The target is an HNH nuclease domain-containing protein: MIGRPKWGGQVAKTLTSLTLATYGRVCHLCGRPGASTADHVIPRSRGGRDALDNLRPAHLSCNQSRGDMTLDEWFASHPLPSVVDLAPSRDW

The starting design is an 84-residue minibinder: SLKALANSFQSQLKAKVKEFEAASPFSLDGALAATLRLFEDFLDAVEDRKDESGKYSDEVNAAIKENGDIFLEVIAGLKRKANQ

Structure prediction before any mutation:
């Protein structure tokens, strides 16, 4: 709908707080903690909705660097750290 | 009215939380999805209350903030329940 408010203001503040509360503060774009923003899984420019099922935690800098890339495009050049690299040992 | 919409969300949220907390086993993912739907329905309902310039009034923004803060507390409570 053309009359829908742009991303900002109280709606964006509220959805960001709810995103961080729901999904945590690990950035979905780089895998590191410290996320403080909500990033659209499907970007608004690609028809993505302002809904919690389409929002995930992200650093501001990662969010800005992603722009309107699909997640496939983003991860092709920004792979997440491997779980094996962290501690593949016997403590499971 | 706006107050009626906000109160409807709060009542439905409370009832949905009780429903999931009474279920065995407790489903955190189910509870979050159901309560999320209620908040999205509230946001859809208030979208029609834009002023003539397409902006929300201070009253509508305050209702969004209030119901968002209530929902934040519910999310925290649901996560605590899941850890019990």
């Amino acid at each position: 709908m053309i009359g829908r408010p742009k991303w900002g203001g109280q709606v964006a503040k509220t959805l960001t707080s709810l995103t961080l509360a729901t999904y945590g503060r690990v950035c979905h774009l780089c895998g590191r903690p410290g996320a403080s923003t909500a990033d659209h899984v499907i970007p608004r420019s690609r028809g993505g909705r302002d809904a919690l099922d389409n929002l995930r935690p992200a650093h501001l800098s990662c969010n800005q660097s992603r722009g309107d890339m699909t997640l496939d495009e983003w991860f092709a050049s920004h792979p997440l750290p491997s779980v094996v690299d962290l501690a593949p040992s016997r403590d499971w | 009215s706006l107050k009626a919409l906000a109160n409807s969300f709060q009542s439905q949220l409370k009832a949905k939380v009780k429903e999931f907390e009474a279920a065995s086993p407790f489903s955190l993912d189910g509870a979050l999805a159901a309560t999320l739907r209620l908040f999205e329905d509230f946001l859809d309902a208030v979208e029609d209350r834009k002023d003539e310039s397409g902006k929300y009034s201070d009253e509508v923004n305050a209702a969004i903030k209030e119901n968002g803060d209530i929902f934040l507390e519910v999310i925290a409570g649901l996560k605590r329940k899941a850890n019990q």

The site is mostly helical, with target V11, L15, L18 and A21 offering nonpolar surface among the polar Q10, T14, S17 and T22. Target loops add P5, A51 and L52. The binder faces this surface mainly with helices 2 and 3.

All structures and outcomes here are computed, so each ranking reflects a predicted interface and not an experiment. Each candidate is made from and compared with the reference, the best design so far.

## Candidate 1: K65H, L72V

K65H and L72V, both on helix 3, rank far worse than the start. K65 originally rests against target Q10, and L72 against target S17 and L18. The candidate has no reliable pose. Valine may be too short to replace leucine, but either substitution could be responsible.

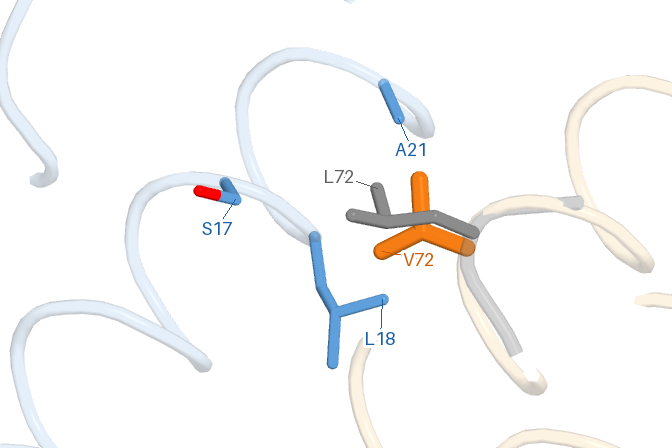
L72V overlaid on the reference pose, with the old side chain gray, the new one orange and target S17, L18 and A21 blue. The close-ups each come from a single predicted structure, whose polar contacts are dashed; a bond that most other predictions lack is treated as absent in the text.

## Candidate 2: E40M, N61H

Pairing E40M on helix 2 with N61H on helix 3 also ranks far worse. E40 hydrogen-bonds to the backbone of target L52, despite lying near the similarly charged target D53, and N61 meets target Q10. Methionine cannot keep that bond, but without a credible pose the cause stays open.

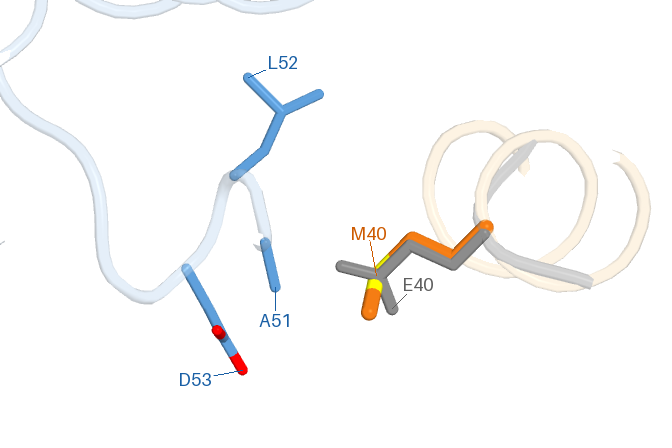
E40M overlaid on the reference pose beside target A51, L52 and D53.

## Candidate 3: E40M, L72V

With E40M and L72V together, the ranking is again far worse. This alters the contacts with both the target's L52 loop and its helix, and no dependable pose emerges. Neither substitution appears alone, so recurring in poor pairs does not establish that either is harmful.

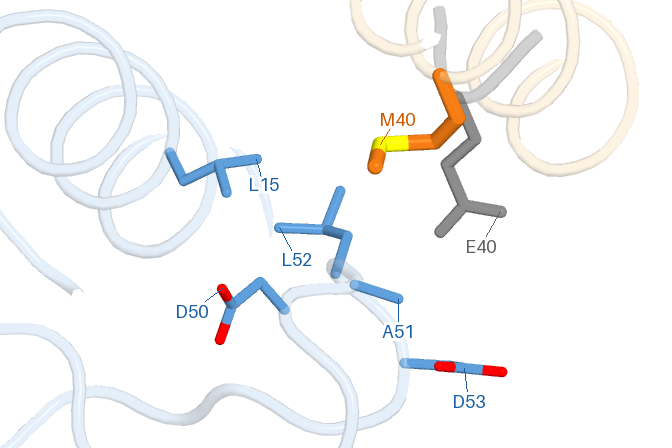
E40M with target L15, A51, L52 and D53.

## Candidate 4: I75W

On its own, I75W on helix 3 ranks far worse. I75 sits against the small target A21, whereas the tryptophan version cannot be placed reliably. The helices probably approach too closely here to admit a large, rigid ring system.

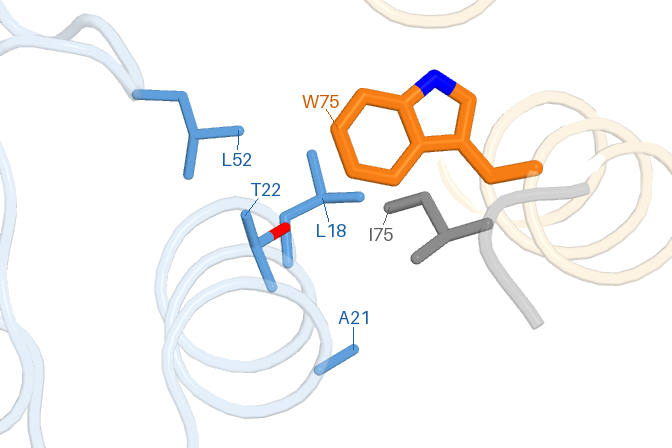
I75W with target L18, A21, T22 and L52.

## Candidate 5: F39Y, N61Q

F39Y on helix 2 plus N61Q on helix 3 gives a much worse ranking. F39 covers target T14 and L18, and N61 touches target Q10. The new pose is uncertain. Burying a hydroxyl without a partner could be costly, as could lengthening the amide side chain.

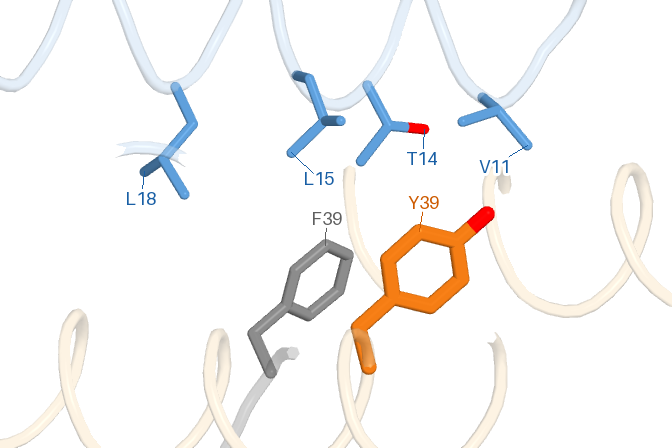
F39Y among target V11, T14, L15 and L18.

## Candidate 6: K65Y, G68P

The helix 3 pair K65Y and G68P ranks far worse. In the reference, K65 contacts target Q10 and G68 only grazes target T14 and L18; the candidate has no convincing pose. Proline lacks the backbone NH that a helix uses, so distortion is plausible, though tyrosine may contribute.

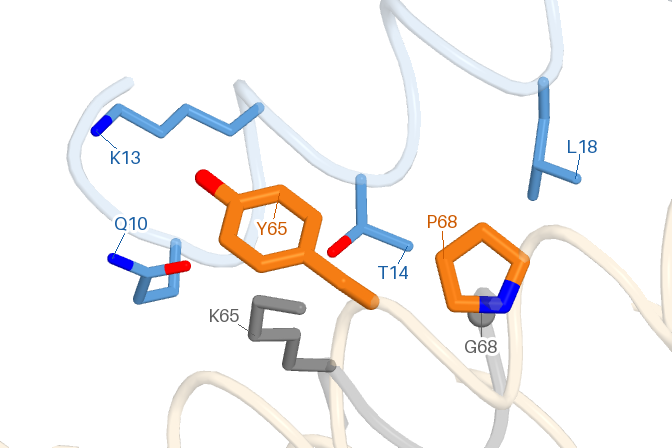
K65Y and G68P with target Q10, K13, T14 and L18.

## Candidate 7: L36N

L36N on helix 2 ranks better and becomes the reference. Asparagine keeps leucine's contact with target L52, while binder I64 gains one with target V11. A subtle shift in seating may explain the gain, since the new amide shows no hydrogen bond to the target in this model.

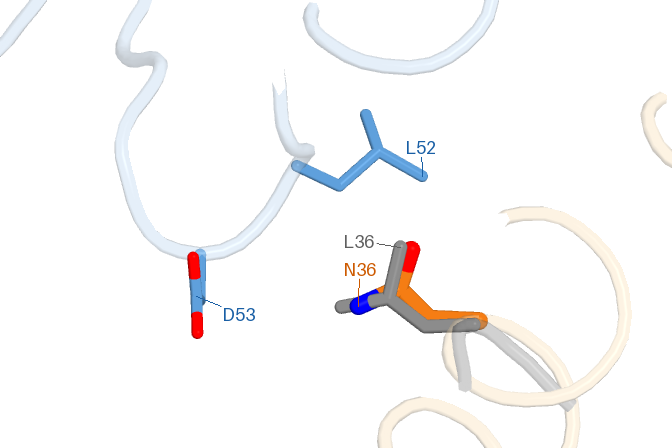
L36N beside target L52 and D53.

## Candidate 8: D44Y

D44Y on helix 2 leaves the ranking about level and is not kept. Aspartate and tyrosine both merely brush target R49, which suggests that the position is too peripheral for charge or size to matter much.

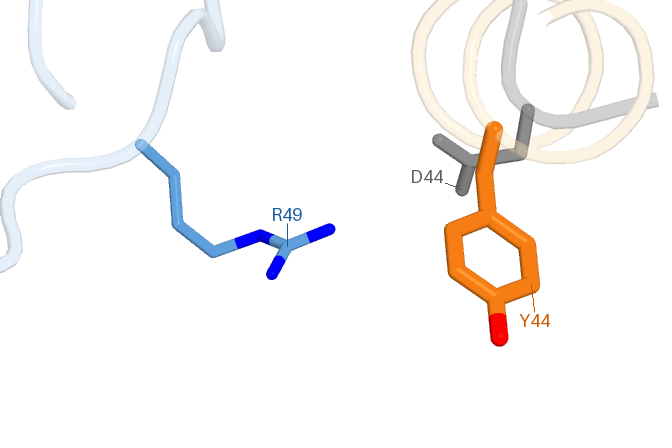
D44Y beside target R49.

## Candidate 9: D29P, N36Q

Introducing D29P and N36Q into helix 2 makes the design rank far worse. D29 has no lasting target contact, N36 touches target L52, and the new arrangement is unresolved. Proline may disturb the helix, or glutamine may be too long for its space.

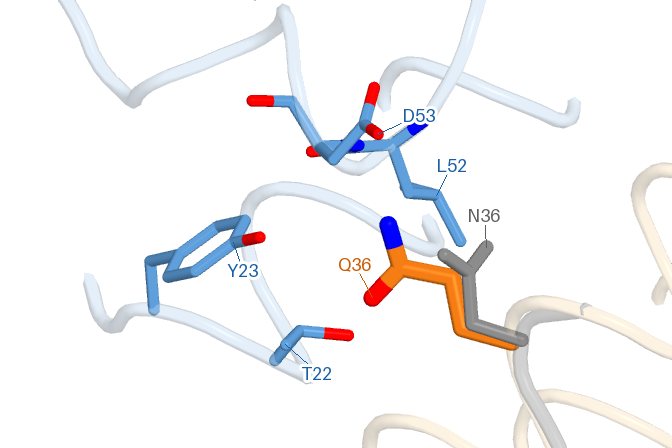
N36Q overlaid on the reference pose with target T22, Y23, L52 and D53.

## Candidate 10: F71Y, L72F

F71Y and L72F, neighbors on helix 3, rank far worse. Y71 retains the contact with target L18 and adds target L52. F72 keeps target S17 but trades L18 for A21. Losing leucine's fit against target L18 may be the cost, although this pair cannot isolate it.

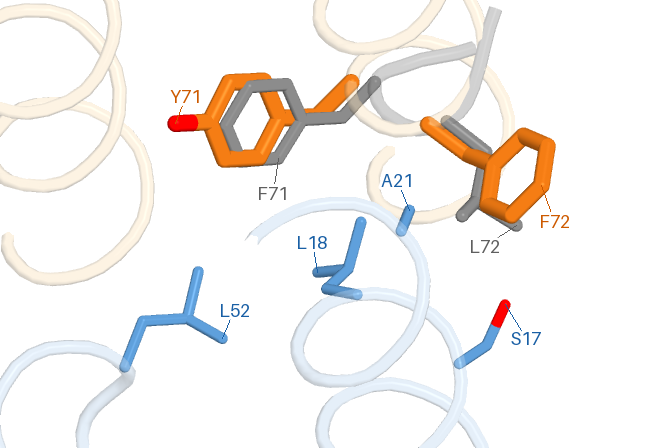
F71Y and L72F with target S17, L18, A21 and L52.

## Candidate 11: K65N

The single substitution K65N ranks far worse. K65 lies along target Q10, and with asparagine the binder has no trustworthy placement. Lysine's long aliphatic stem may supply packing that asparagine cannot, and lysine also suits a helix better.

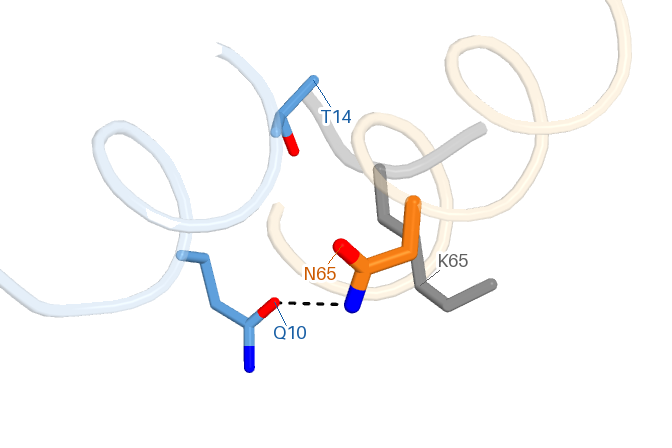
K65N with target Q10 and T14.

## Candidate 12: I75V

I75V ranks worse. Valine still reaches target A21, but binder I64 loses its contact with target T14, hinting that one missing carbon changes how helix 3 settles. Together with I75W, this suggests a narrow size preference.

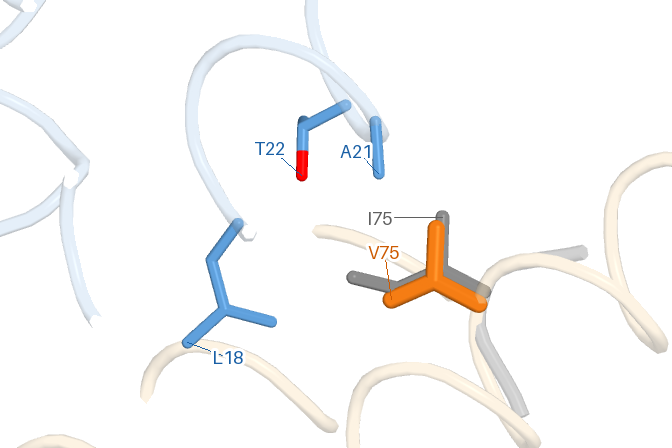
I75V with target L18, A21 and T22.

## Candidate 13: S27D, E40M

S27D in a loop and E40M on helix 2 rank better, and both join N36 in the reference. Position 27 makes no steady target contact before or after. M40 keeps the contact with target A51 that E40 has in the outgoing reference, while giving up the hydrogen bond to target L52.

Relief of repulsion from target D53 may outweigh that loss, although D27 could help indirectly. E40M also appears in two much poorer candidates, so its partner substitution or the presence of N36 seems to matter.

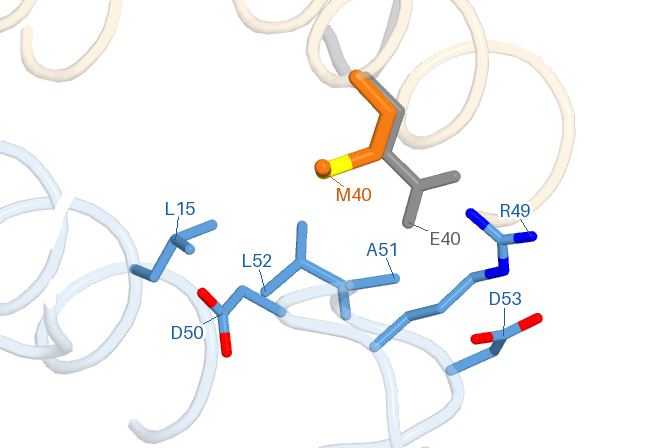
E40M with target L15, R49, A51, L52 and D53.

## Candidate 14: D48V, K50H

D48V on helix 2 with K50H in the following loop ranks about the same, so neither is carried forward. Position 48 stays clear of the target. H50 preserves lysine's contact with target P5 and its hydrogen bond to the backbone of target G3, and adds target I2. Binder E47 also reaches target P5, and binder G54 forms a backbone hydrogen bond with target K6. These extra contacts at the rim bring no evident benefit.

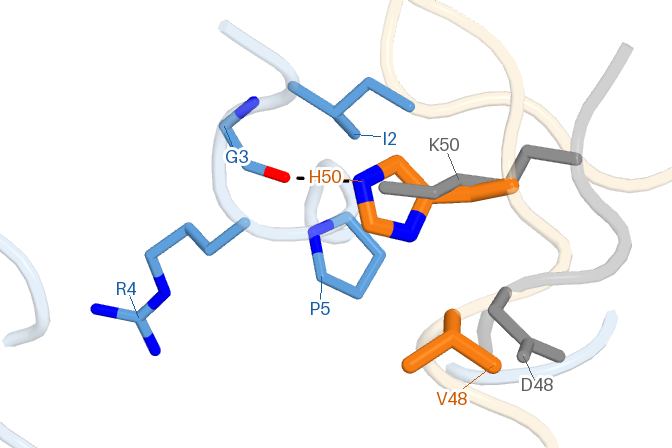
K50H and D48V with target I2, G3, R4 and P5.

## Candidate 15: D48L, F71Y

The ranking is essentially unchanged by D48L and F71Y, and the reference stands. Position 48 again has no steady contact, and Y71 meets target L18 as F71 does. Tyrosine's apparent tolerance here makes L72F the likelier problem in candidate 10, though the backgrounds differ.

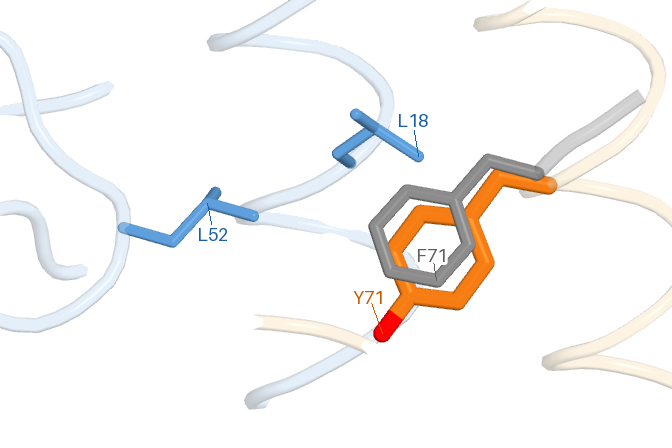
F71Y beside target L18 and L52.

## Candidate 16: F39Q, I64K

F39Q on helix 2 and I64K on helix 3 rank far worse. F39 covers target T14 and L18, while I64 spans target Q10, V11 and T14. The candidate finds no reliable pose, probably because polar and charged groups replace central hydrophobic packing. Their separate effects are unknown.

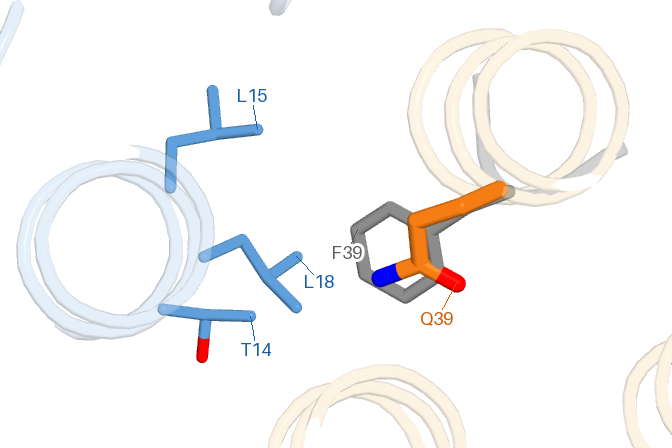
F39Q overlaid on the reference pose with target T14, L15 and L18.

## Candidate 17: F71L

With F71L on helix 3, the design ranks better and becomes the reference. Leucine maintains the contact with target L18. Binder L32 now touches target T22 and binder N36 hydrogen-bonds to it, while binder I64 loses target V11. The smaller side chain may let helix 2 settle closer to T22.

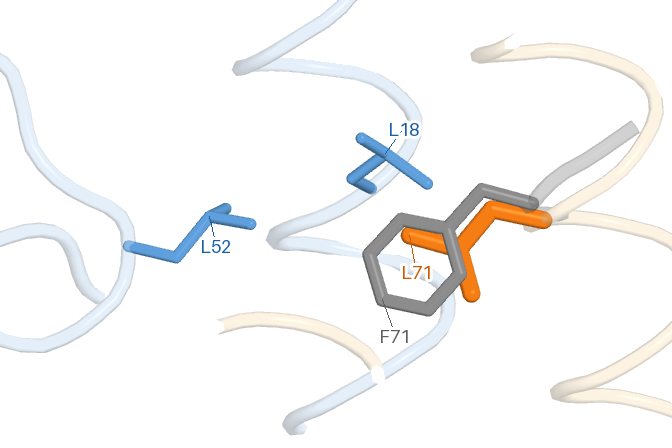
F71L beside target L18 and L52.

## What the predictions favor

The best design carries S27D, L36N, E40M and F71L. It ranks far better than the start, and its interface is predicted with confidence.

Its sequence is: SLKALANSFQSQLKAKVKEFEAASPFDLDGALAATNRLFMDFLDAVEDRKDESGKYSDEVNAAIKENGDILLEVIAGLKRKANQ

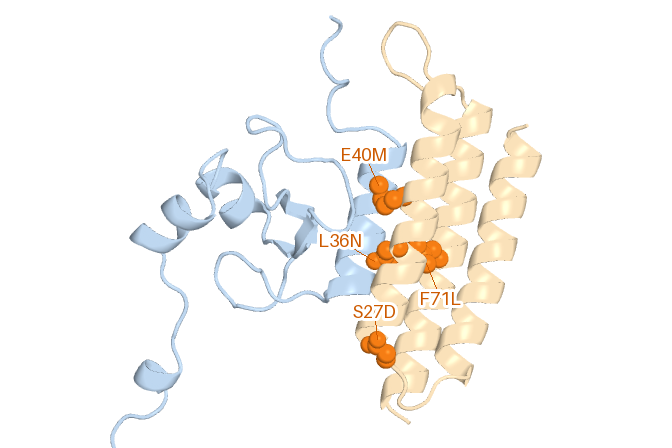
The final complex, with the target pale blue, the binder pale orange and side chains that differ from the start as orange spheres.

The predictions favor a hydrophobic center, with binder F39, L43, L71 and L72 covering the patch around target L15 and L18. Leucine is preferred to phenylalanine at 71, and isoleucine at 75 suits target A21 better than valine or tryptophan.

At one end, binder Y56 meets target V11, and binder N61, I64 and K65 gather around target Q10, with long lysine preferred to asparagine at 65. At the other, the small amide of binder N36 bonds to target T22, and binder K79 to the backbone of target A21 and T22. Methionine at 40, favored alongside D27, offers an uncharged contact with target A51 and L52 near the acidic D53.

The rankings argue against resizing position 75 or putting asparagine at 65. More tentatively, because the evidence comes from pairs, they disfavor polar groups at 39 and 64, replacing L72, and proline in the helices. Substitutions at the peripheral positions 44, 48 and 50 show little predicted benefit.